Researcher: This site is a problem of mixed charge. Arginines crowd a helical face of the target, glutamates sit among them, and tryptophan, phenylalanine and glycine lie close by. A binder has to pair with the positive charges, avoid the negative ones and still cover the greasy patches. The target is a bacterial NIPSNAP family protein, and the binder is a nanobody, numbered sequentially along the chain.
Target sequence: MLKWKVAAILGVAFGLAGTMWGYAQQRQAPRFYELRTYTASPDRMDKLLARFRNHTTKLFEKHGMTNIGYWTAANGENADRTLIYIMAYPSREAREASWKAFGADPVWQKVAADSQADGVRLAEKVESRYMVPTDFSPMK
Starting nanobody: QVQLVESGGGLVQPGRSLRLSCAASGYDLSGNSVAWYRQAPGKQRELVASIESDGFISYADSVKGRFTISRDNGKNTVYLQMNSLKPEDTAVYYCNVDFNAYWGQGTQVTVSS

Predicted structure:
């Protein structure tokens, strides 16, 4: 009976420790962030903003991408054609799955095609930077 | 003017290989996400493979182990090596930059005995 009591105590201790460890890891796991910068094609900034306002932001949320914020540039080259936004994801792998689903969505494909039916891309340049929070960031 | 040109499609027997190319002009692919999609008649367009600017690669489950995506920044070109082709791989294949759904003509792949 001593062996099963020790095994039961150790089993409970391992289970509790494992549960606390899993809980702590889940609560403290930082999100994965992406800074995206679009330079709109000439005369396309209003259309680009309208596509985001009316369609893209909702489609991002539909596919598990969290909208953090959207800005236009306050200075710099092409400020009047610059849209800057930040997305958050549960992980890098989740980001890849979300963009895959977004890119395959027939609603997005039609919205993108319709907005560019004249053969001019709304964004002539897209830049992306991946980011992870520091331990002092209020947003994680 | 930005152009993406897909090439390398054709008619092949099951079990054979093809290499698709996506060449860009007027646009530098090295800083961007590039993806291969395919669309069979009567079906939705699906993502097949993607390569991110930092080299992260993703595949659809149906092609893992058979298809390989790669990038040659010196030629501003992305490739899709397709091995062990099956009839269900028959589709028009498209390349796409930054998940912008601006589509070209694509390249036809037909796998038939």
């Amino acid at each position: 009976m001593l062996k099963w009591k020790v095994a039961a105590i150790l089993g409970v201790a391992f289970g509790l420790a494992g549960t606390m460890w899993g809980y702590a890891q889940q609560r403290q796991a930082p999100r994965f962030y992406e800074l995206r910068t679009y330079t709109a094609s000439p005369d396309r900034m209003d259309k680009l903003l309208a596509r985001f306002r009316n369609h893209t932001t909702k489609l991002f949320e539909k596919h598990g991408m969290t909208n953090i914020g959207y800005w236009t540039a306050a200075n710099g080259e092409n400020a009047d054609r610059t849209l800057i936004y930040i997305m958050a994801y549960p992980s890098r792998e989740a980001r890849e799955a979300s963009w895959k689903a977004f890119g395959a969505d027939p609603v997005w494909q039609k919205v993108a095609a319709d907005s560019q039916a004249d053969g001019v891309r709304l964004a002539e340049k897209v830049e992306s930077r991946y980011m992870v929070p520091t331990d002092f960031s209020p947003m994680k | 003017q930005v152009q993406l040109v897909e090439s390398g499609g054709g008619l092949v027997q099951p079990g054979r290989s093809l290499r698709l190319s996506c060449a860009a002009s007027g646009y530098d692919l090295s800083g961007n996400s590039v993806a291969w999609y395919r669309q069979a008649p009567g079906k939705q367009r699906e993502l097949v493979a993607s390569i991110e600017s930092d080299g992260f690669i993703s595949y659809a489950d149906s092609v893992k182990g058979r298809f390989t995506i790669s990038r040659d920044n010196g030629k501003n070109t992305v490739y899709l090596q397709m091995n062990s082709l099956k009839p269900e791989d028959t589709a028009v294949y498209y390349c796409n930059v930054d998940f912008n759904a601006y589509w070209g003509q694509g390249t036809q792949v037909t796998v038939s005995s």
What does the starting interface look like?

Modeller: In the model, CDR2 supplies acids: the binder's E52 pairs with the target's R95, and D54 with R92. F56, also in CDR2, lies against R92 and E96. In CDR3, D98 touches V126, F99 covers W99 and G103, N100 hydrogen-bonds to Q116, A101 rests on Q109, and Y102 meets G119 and R121. All of this, the poses and the verdicts on binding alike, is calculated from predicted interfaces; nothing here has been measured at the bench.

Researcher: Start in CDR3. A to T at position 101 would impair recognition of the target. True?

Modeller: True, predicted recognition is impaired, by a plain margin. A101 sits against the target's Q109, and with threonine the model no longer places this residue reliably. Threonine is bulkier and more polar, so crowding is a reasonable inference. The template keeps A101.

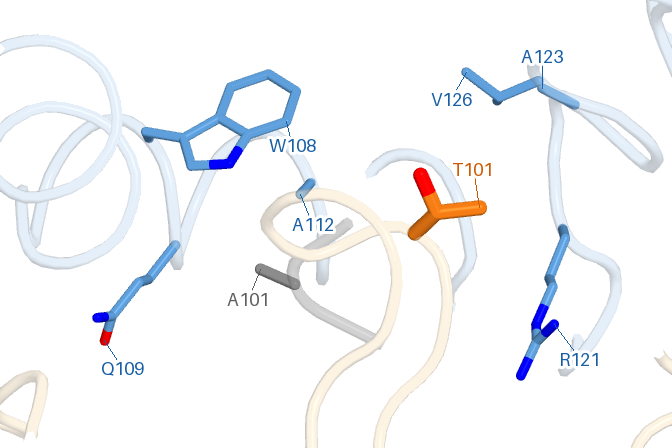
A to T at position 101, laid onto the earlier pose near Q109 and W108, with the old side chain gray, the new one orange and target residues blue. Throughout, dashed lines are the polar contacts of just the one model drawn; some don't hold up in repeat predictions, and the text doesn't count them.

Researcher: Now CDR2. Would F to Y at position 56 disrupt binding to the target?

Modeller: No, it enhances predicted binding, and plainly. Y56 keeps the contacts F56 has with the target's R92 and E96, while the framework residue Y37 loses its touch on G103. The likely benefit is polarity: tyrosine keeps the ring and adds a hydroxyl, which suits charged surroundings. Y56 joins the template.

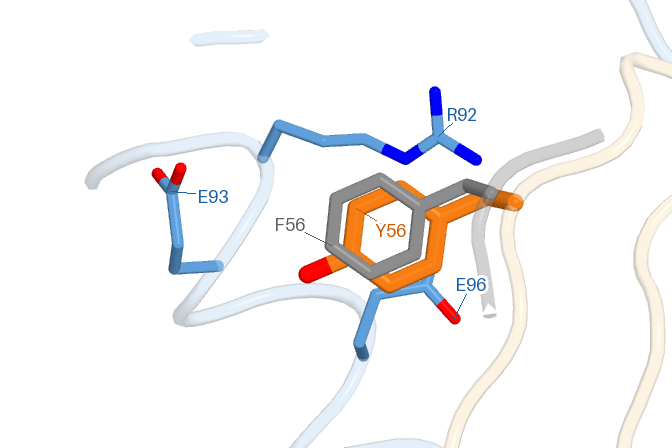
F to Y at position 56, beside the target's R92, E93 and E96.

Researcher: quick q: does Y to D at position 56 make the binder bind the target better?

Modeller: No, it is predicted to bind far worse. Y56 lies across R92 and E96, and the model finds no dependable position for D56. An acid might seem welcome beside R92, but aspartate is small and has no ring to cover that surface, which probably matters more. Y56 stays.

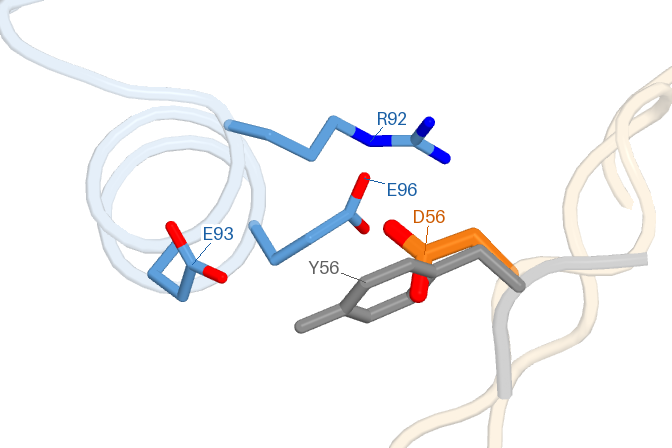
Y to D at position 56, laid onto the earlier pose beside R92, E93 and E96.

Researcher: Two positions back in the same loop: D to W at position 54 would impair recognition of the target. True?

Modeller: True, and the predicted loss is large. D54 forms a salt bridge with the target's R92 and also touches Y130. No trustworthy placement emerges for W54. Tryptophan brings bulk but no negative charge, so the lost pairing with R92 is the likely reason. D54 remains in the template.

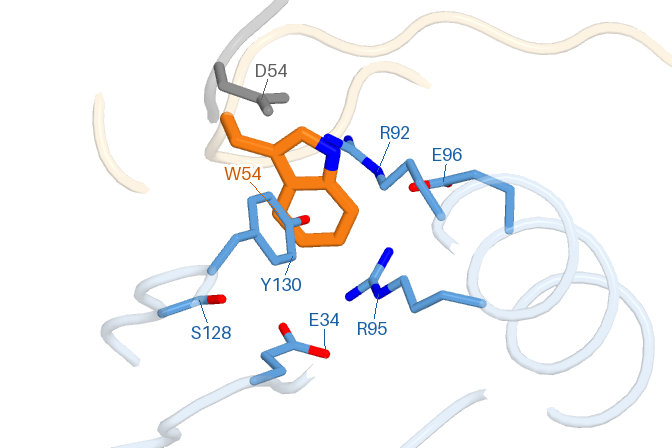
D to W at position 54, laid onto the earlier pose near R92, R95 and Y130.

Researcher: Would D to M at position 98, in CDR3, disrupt binding to the target?

Modeller: Yes, predicted binding is badly disrupted. In the template, D98 has one listed contact, against the target's V126, and M98 has no settled pose. That contact doesn't explain so large a fall, since methionine should tolerate a greasy neighbor like valine. The template keeps D98.

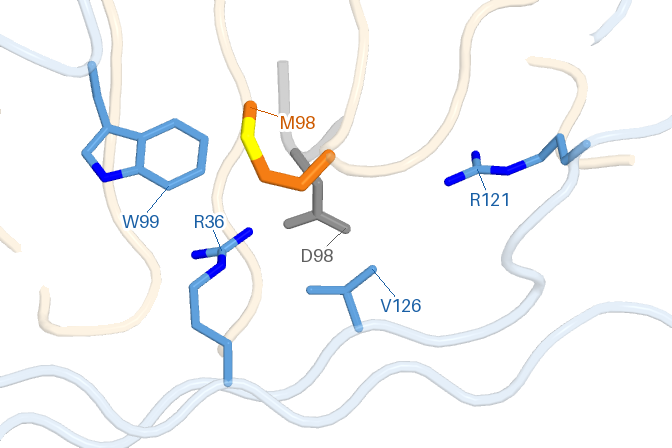
D to M at position 98, laid onto the earlier pose near R121 and V126.

Researcher: quick q: does F to I at position 99, next along CDR3, make the binder bind the target better?

Modeller: No, predicted binding is far worse. F99 packs against the target's W99, and its backbone hydrogen-bonds to W108. The model can't place I99 with confidence. Isoleucine is greasy but has no aromatic ring, which may be what a tryptophan neighbor rewards. F99 stays for now.

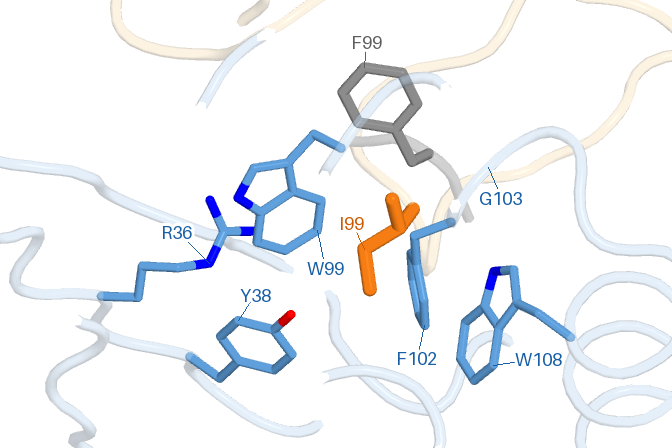
F to I at position 99, near the target's W99, G103 and W108.

Researcher: Back to CDR2: E to W at position 52 would impair recognition of the target. True?

Modeller: True, predicted recognition drops a long way. E52 forms a salt bridge with the target's R95, though it also sits near the like-charged E96. W52 has no reliable pose. Tryptophan can't replace the negative charge, so losing the partner for R95 is the probable cost. E52 is kept.

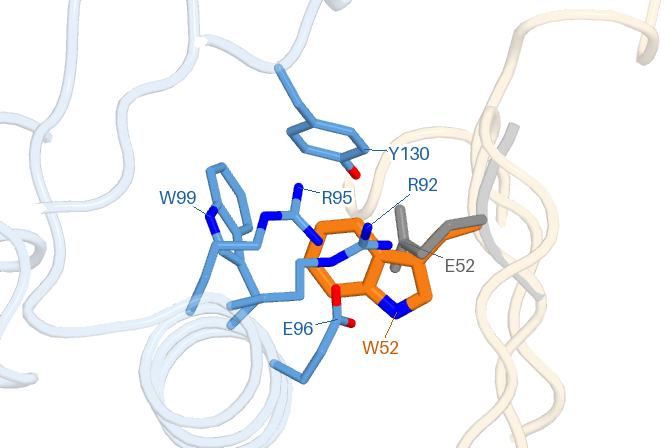
E to W at position 52, laid onto the earlier pose near R92, R95 and E96.

Researcher: Would Y to L at position 56 disrupt binding to the target?

Modeller: Yes, severely, by prediction. The contacts Y56 makes with R92 and E96 have no dependable counterpart for L56. Leucine has neither ring nor hydroxyl, a poor match for two charged neighbors. The template still carries Y56.

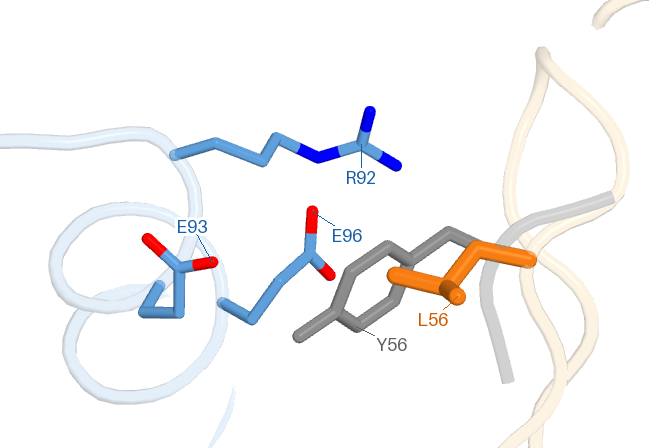
Y to L at position 56, beside the target's R92, E93 and E96.

Researcher: quick q: does a double mutation, E to D at position 52 with Y to R at position 56, make the binder bind the target better?

Modeller: No, the pair is predicted to bind far worse. E52's salt bridge with R95 and Y56's contacts with R92 and E96 both give way to uncertain placements. D52 keeps the charge on a shorter side chain, while R56 puts a positive charge near R92. Either could hurt, and this design can't separate them. Neither is carried forward.

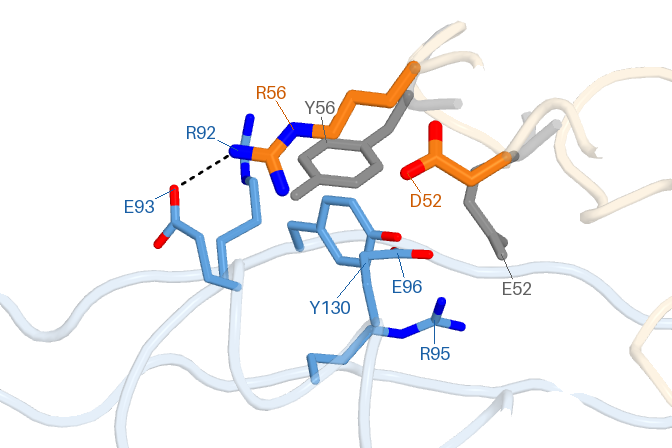
E to D at position 52 and Y to R at position 56, near R92, R95 and E96.

Researcher: At the far end of CDR2, Y to E at position 59 would impair recognition of the target. True?

Modeller: Not true; predicted recognition stays steady. Y59 only grazes the target's K100. In the variant, the backbone of E59 hydrogen-bonds to K100, but the acidic side chain has no listed contact of its own. This position seems too peripheral to matter much. With no gain, the template keeps Y59.

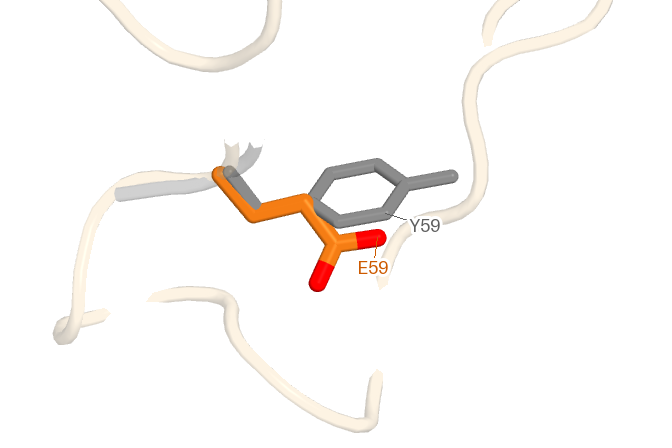
Y to E at position 59, with no target residue close enough to be drawn.

Researcher: Would F to Y at position 99 disrupt binding to the target?

Modeller: No, it plainly enhances predicted binding. F99 packs on the target's W99; Y99 does too, and adds contacts with K100 and G103 plus a hydrogen bond to K100. The backbone bond to W108 survives, and the binder's Y37 touches G103 again. A ring with a polar tip plausibly suits a tryptophan beside a lysine. Y99 enters the template, alongside Y56.

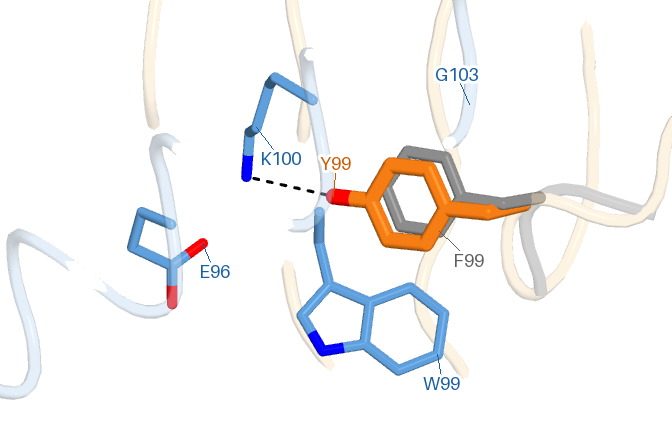
F to Y at position 99, near the target's W99, K100 and G103.

Researcher: quick q: with Y99 in place, does Y to F at position 56 make the binder bind the target better?

Modeller: No, it is predicted to bind far worse. Y56's contacts with R92 and E96 are replaced by an unsettled F56. The direction agrees with the earlier exchange here, and the missing hydroxyl is the likely factor. The contacts don't explain why the loss is so much larger than the earlier gain. Y56 stays.

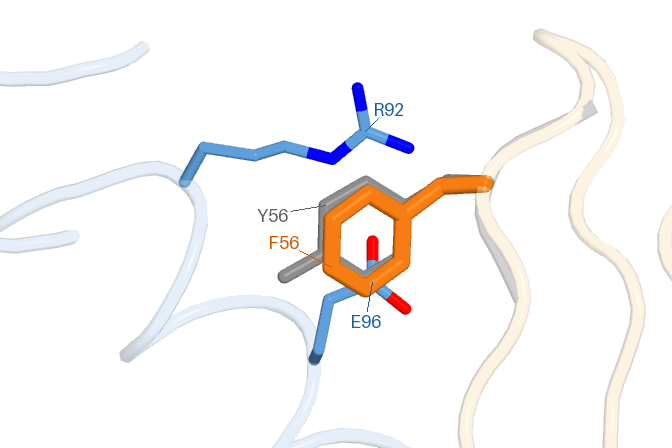
Y to F at position 56, laid onto the earlier pose beside R92 and E96.

Researcher: Another pair: S to G at position 53 in CDR2, with Y to T at position 102 in CDR3, would impair recognition of the target. True?

Modeller: Not true; predicted recognition plainly improves. S53 has only a marginal contact with the target's Y130, and G53 has no lasting one. Y102 leaves G119 and R121, and T102 rests on Q116 instead. Meanwhile the binder's D98 gains a salt bridge with R121, and N100 packs on R121. The smaller threonine may free R121 for them, but the mutations come together, so neither earns the credit alone. Both enter the template.

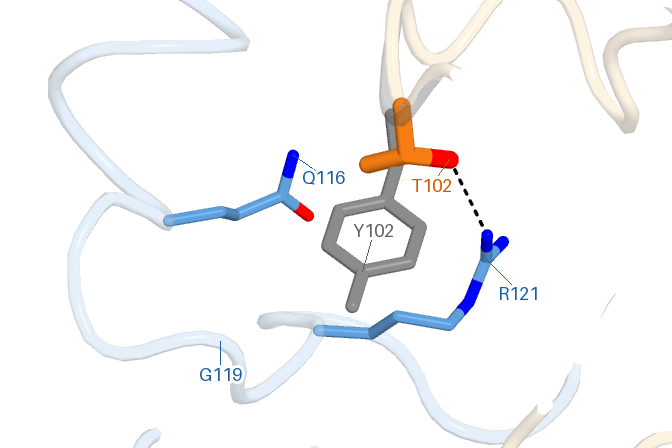
Y to T at position 102, near the target's Q116, G119 and R121.

Researcher: Would D to I at position 54 disrupt binding to the target?

Modeller: Yes, and the predicted disruption is large. D54's salt bridge with R92 and its contact with Y130 have no reliable replacement in I54. Isoleucine is smaller than the tryptophan considered here before, yet it also lacks a charge, so charge again looks like the key. D54 stays.

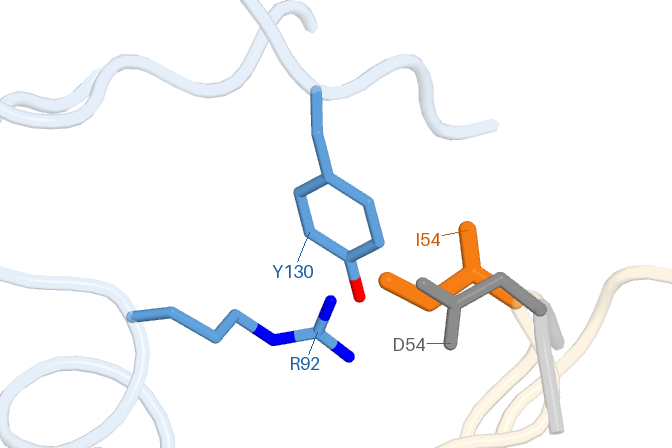
D to I at position 54, laid onto the earlier pose near R92 and Y130.

Researcher: quick q: does Y to D at position 99 together with N to A at position 100 make the binder bind the target better?

Modeller: No, predicted binding is far worse. Y99 covers W99, K100 and G103 and hydrogen-bonds to K100; N100 hydrogen-bonds to Q116 and packs on R121. Neither D99 nor A100 has a confident position. Aspartate loses the ring and alanine the polar group, but the shares of blame can't be split. The template is unchanged.

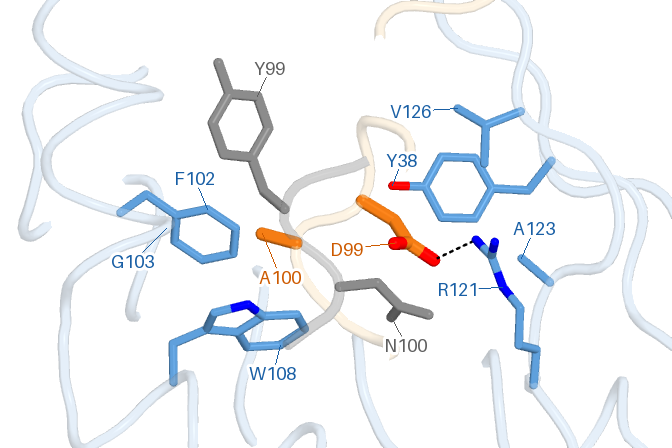
Y to D at position 99 and N to A at position 100, near G103, W108 and R121.

Researcher: So which design stands as the overall best?

Modeller: The one carrying S53G, F56Y, F99Y and Y102T. It is predicted to bind far better than the starting nanobody, though confidence in its modelled interface is only moderate.
Final nanobody: QVQLVESGGGLVQPGRSLRLSCAASGYDLSGNSVAWYRQAPGKQRELVASIEGDGYISYADSVKGRFTISRDNGKNTVYLQMNSLKPEDTAVYYCNVDYNATWGQGTQVTVSS

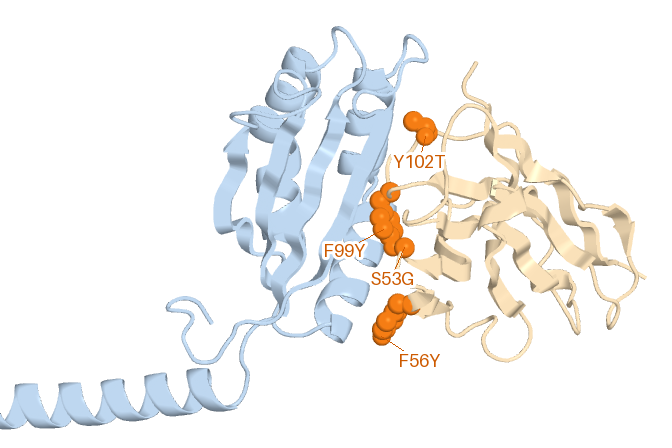
The whole final complex, target pale blue and binder pale orange, with the side chains that differ from the start as orange spheres.

Researcher: What does this target want from a binder?

Modeller: The predictions favor acids in CDR2 facing the arginines: glutamate at 52 for R95 and aspartate at 54 for R92. Uncharged replacements there fare badly; aspartate at 52 is seen only alongside another mutation, so it remains open.

They favor tyrosine at 56, over R92 and E96, and at 99, over W99 and K100. Phenylalanine is weaker at both, and leucine at 56 or isoleucine at 99 is much worse. Aspartate also fails at 56, so an acid near an arginine isn't enough everywhere.

In CDR3, aspartate at 98 is preferred to methionine, and in the final model it pairs with R121. Alanine at 101 is preferred to threonine. Asparagine at 100 bonds to Q116, but its value is never isolated. Glycine at 53 and threonine at 102 help as a pair, and position 59 tolerates tyrosine or glutamate.

What to avoid, then, is trading the CDR2 acids for greasy side chains, or the two tyrosines for residues without a ring. Whether any of these designs really binds is still unknown.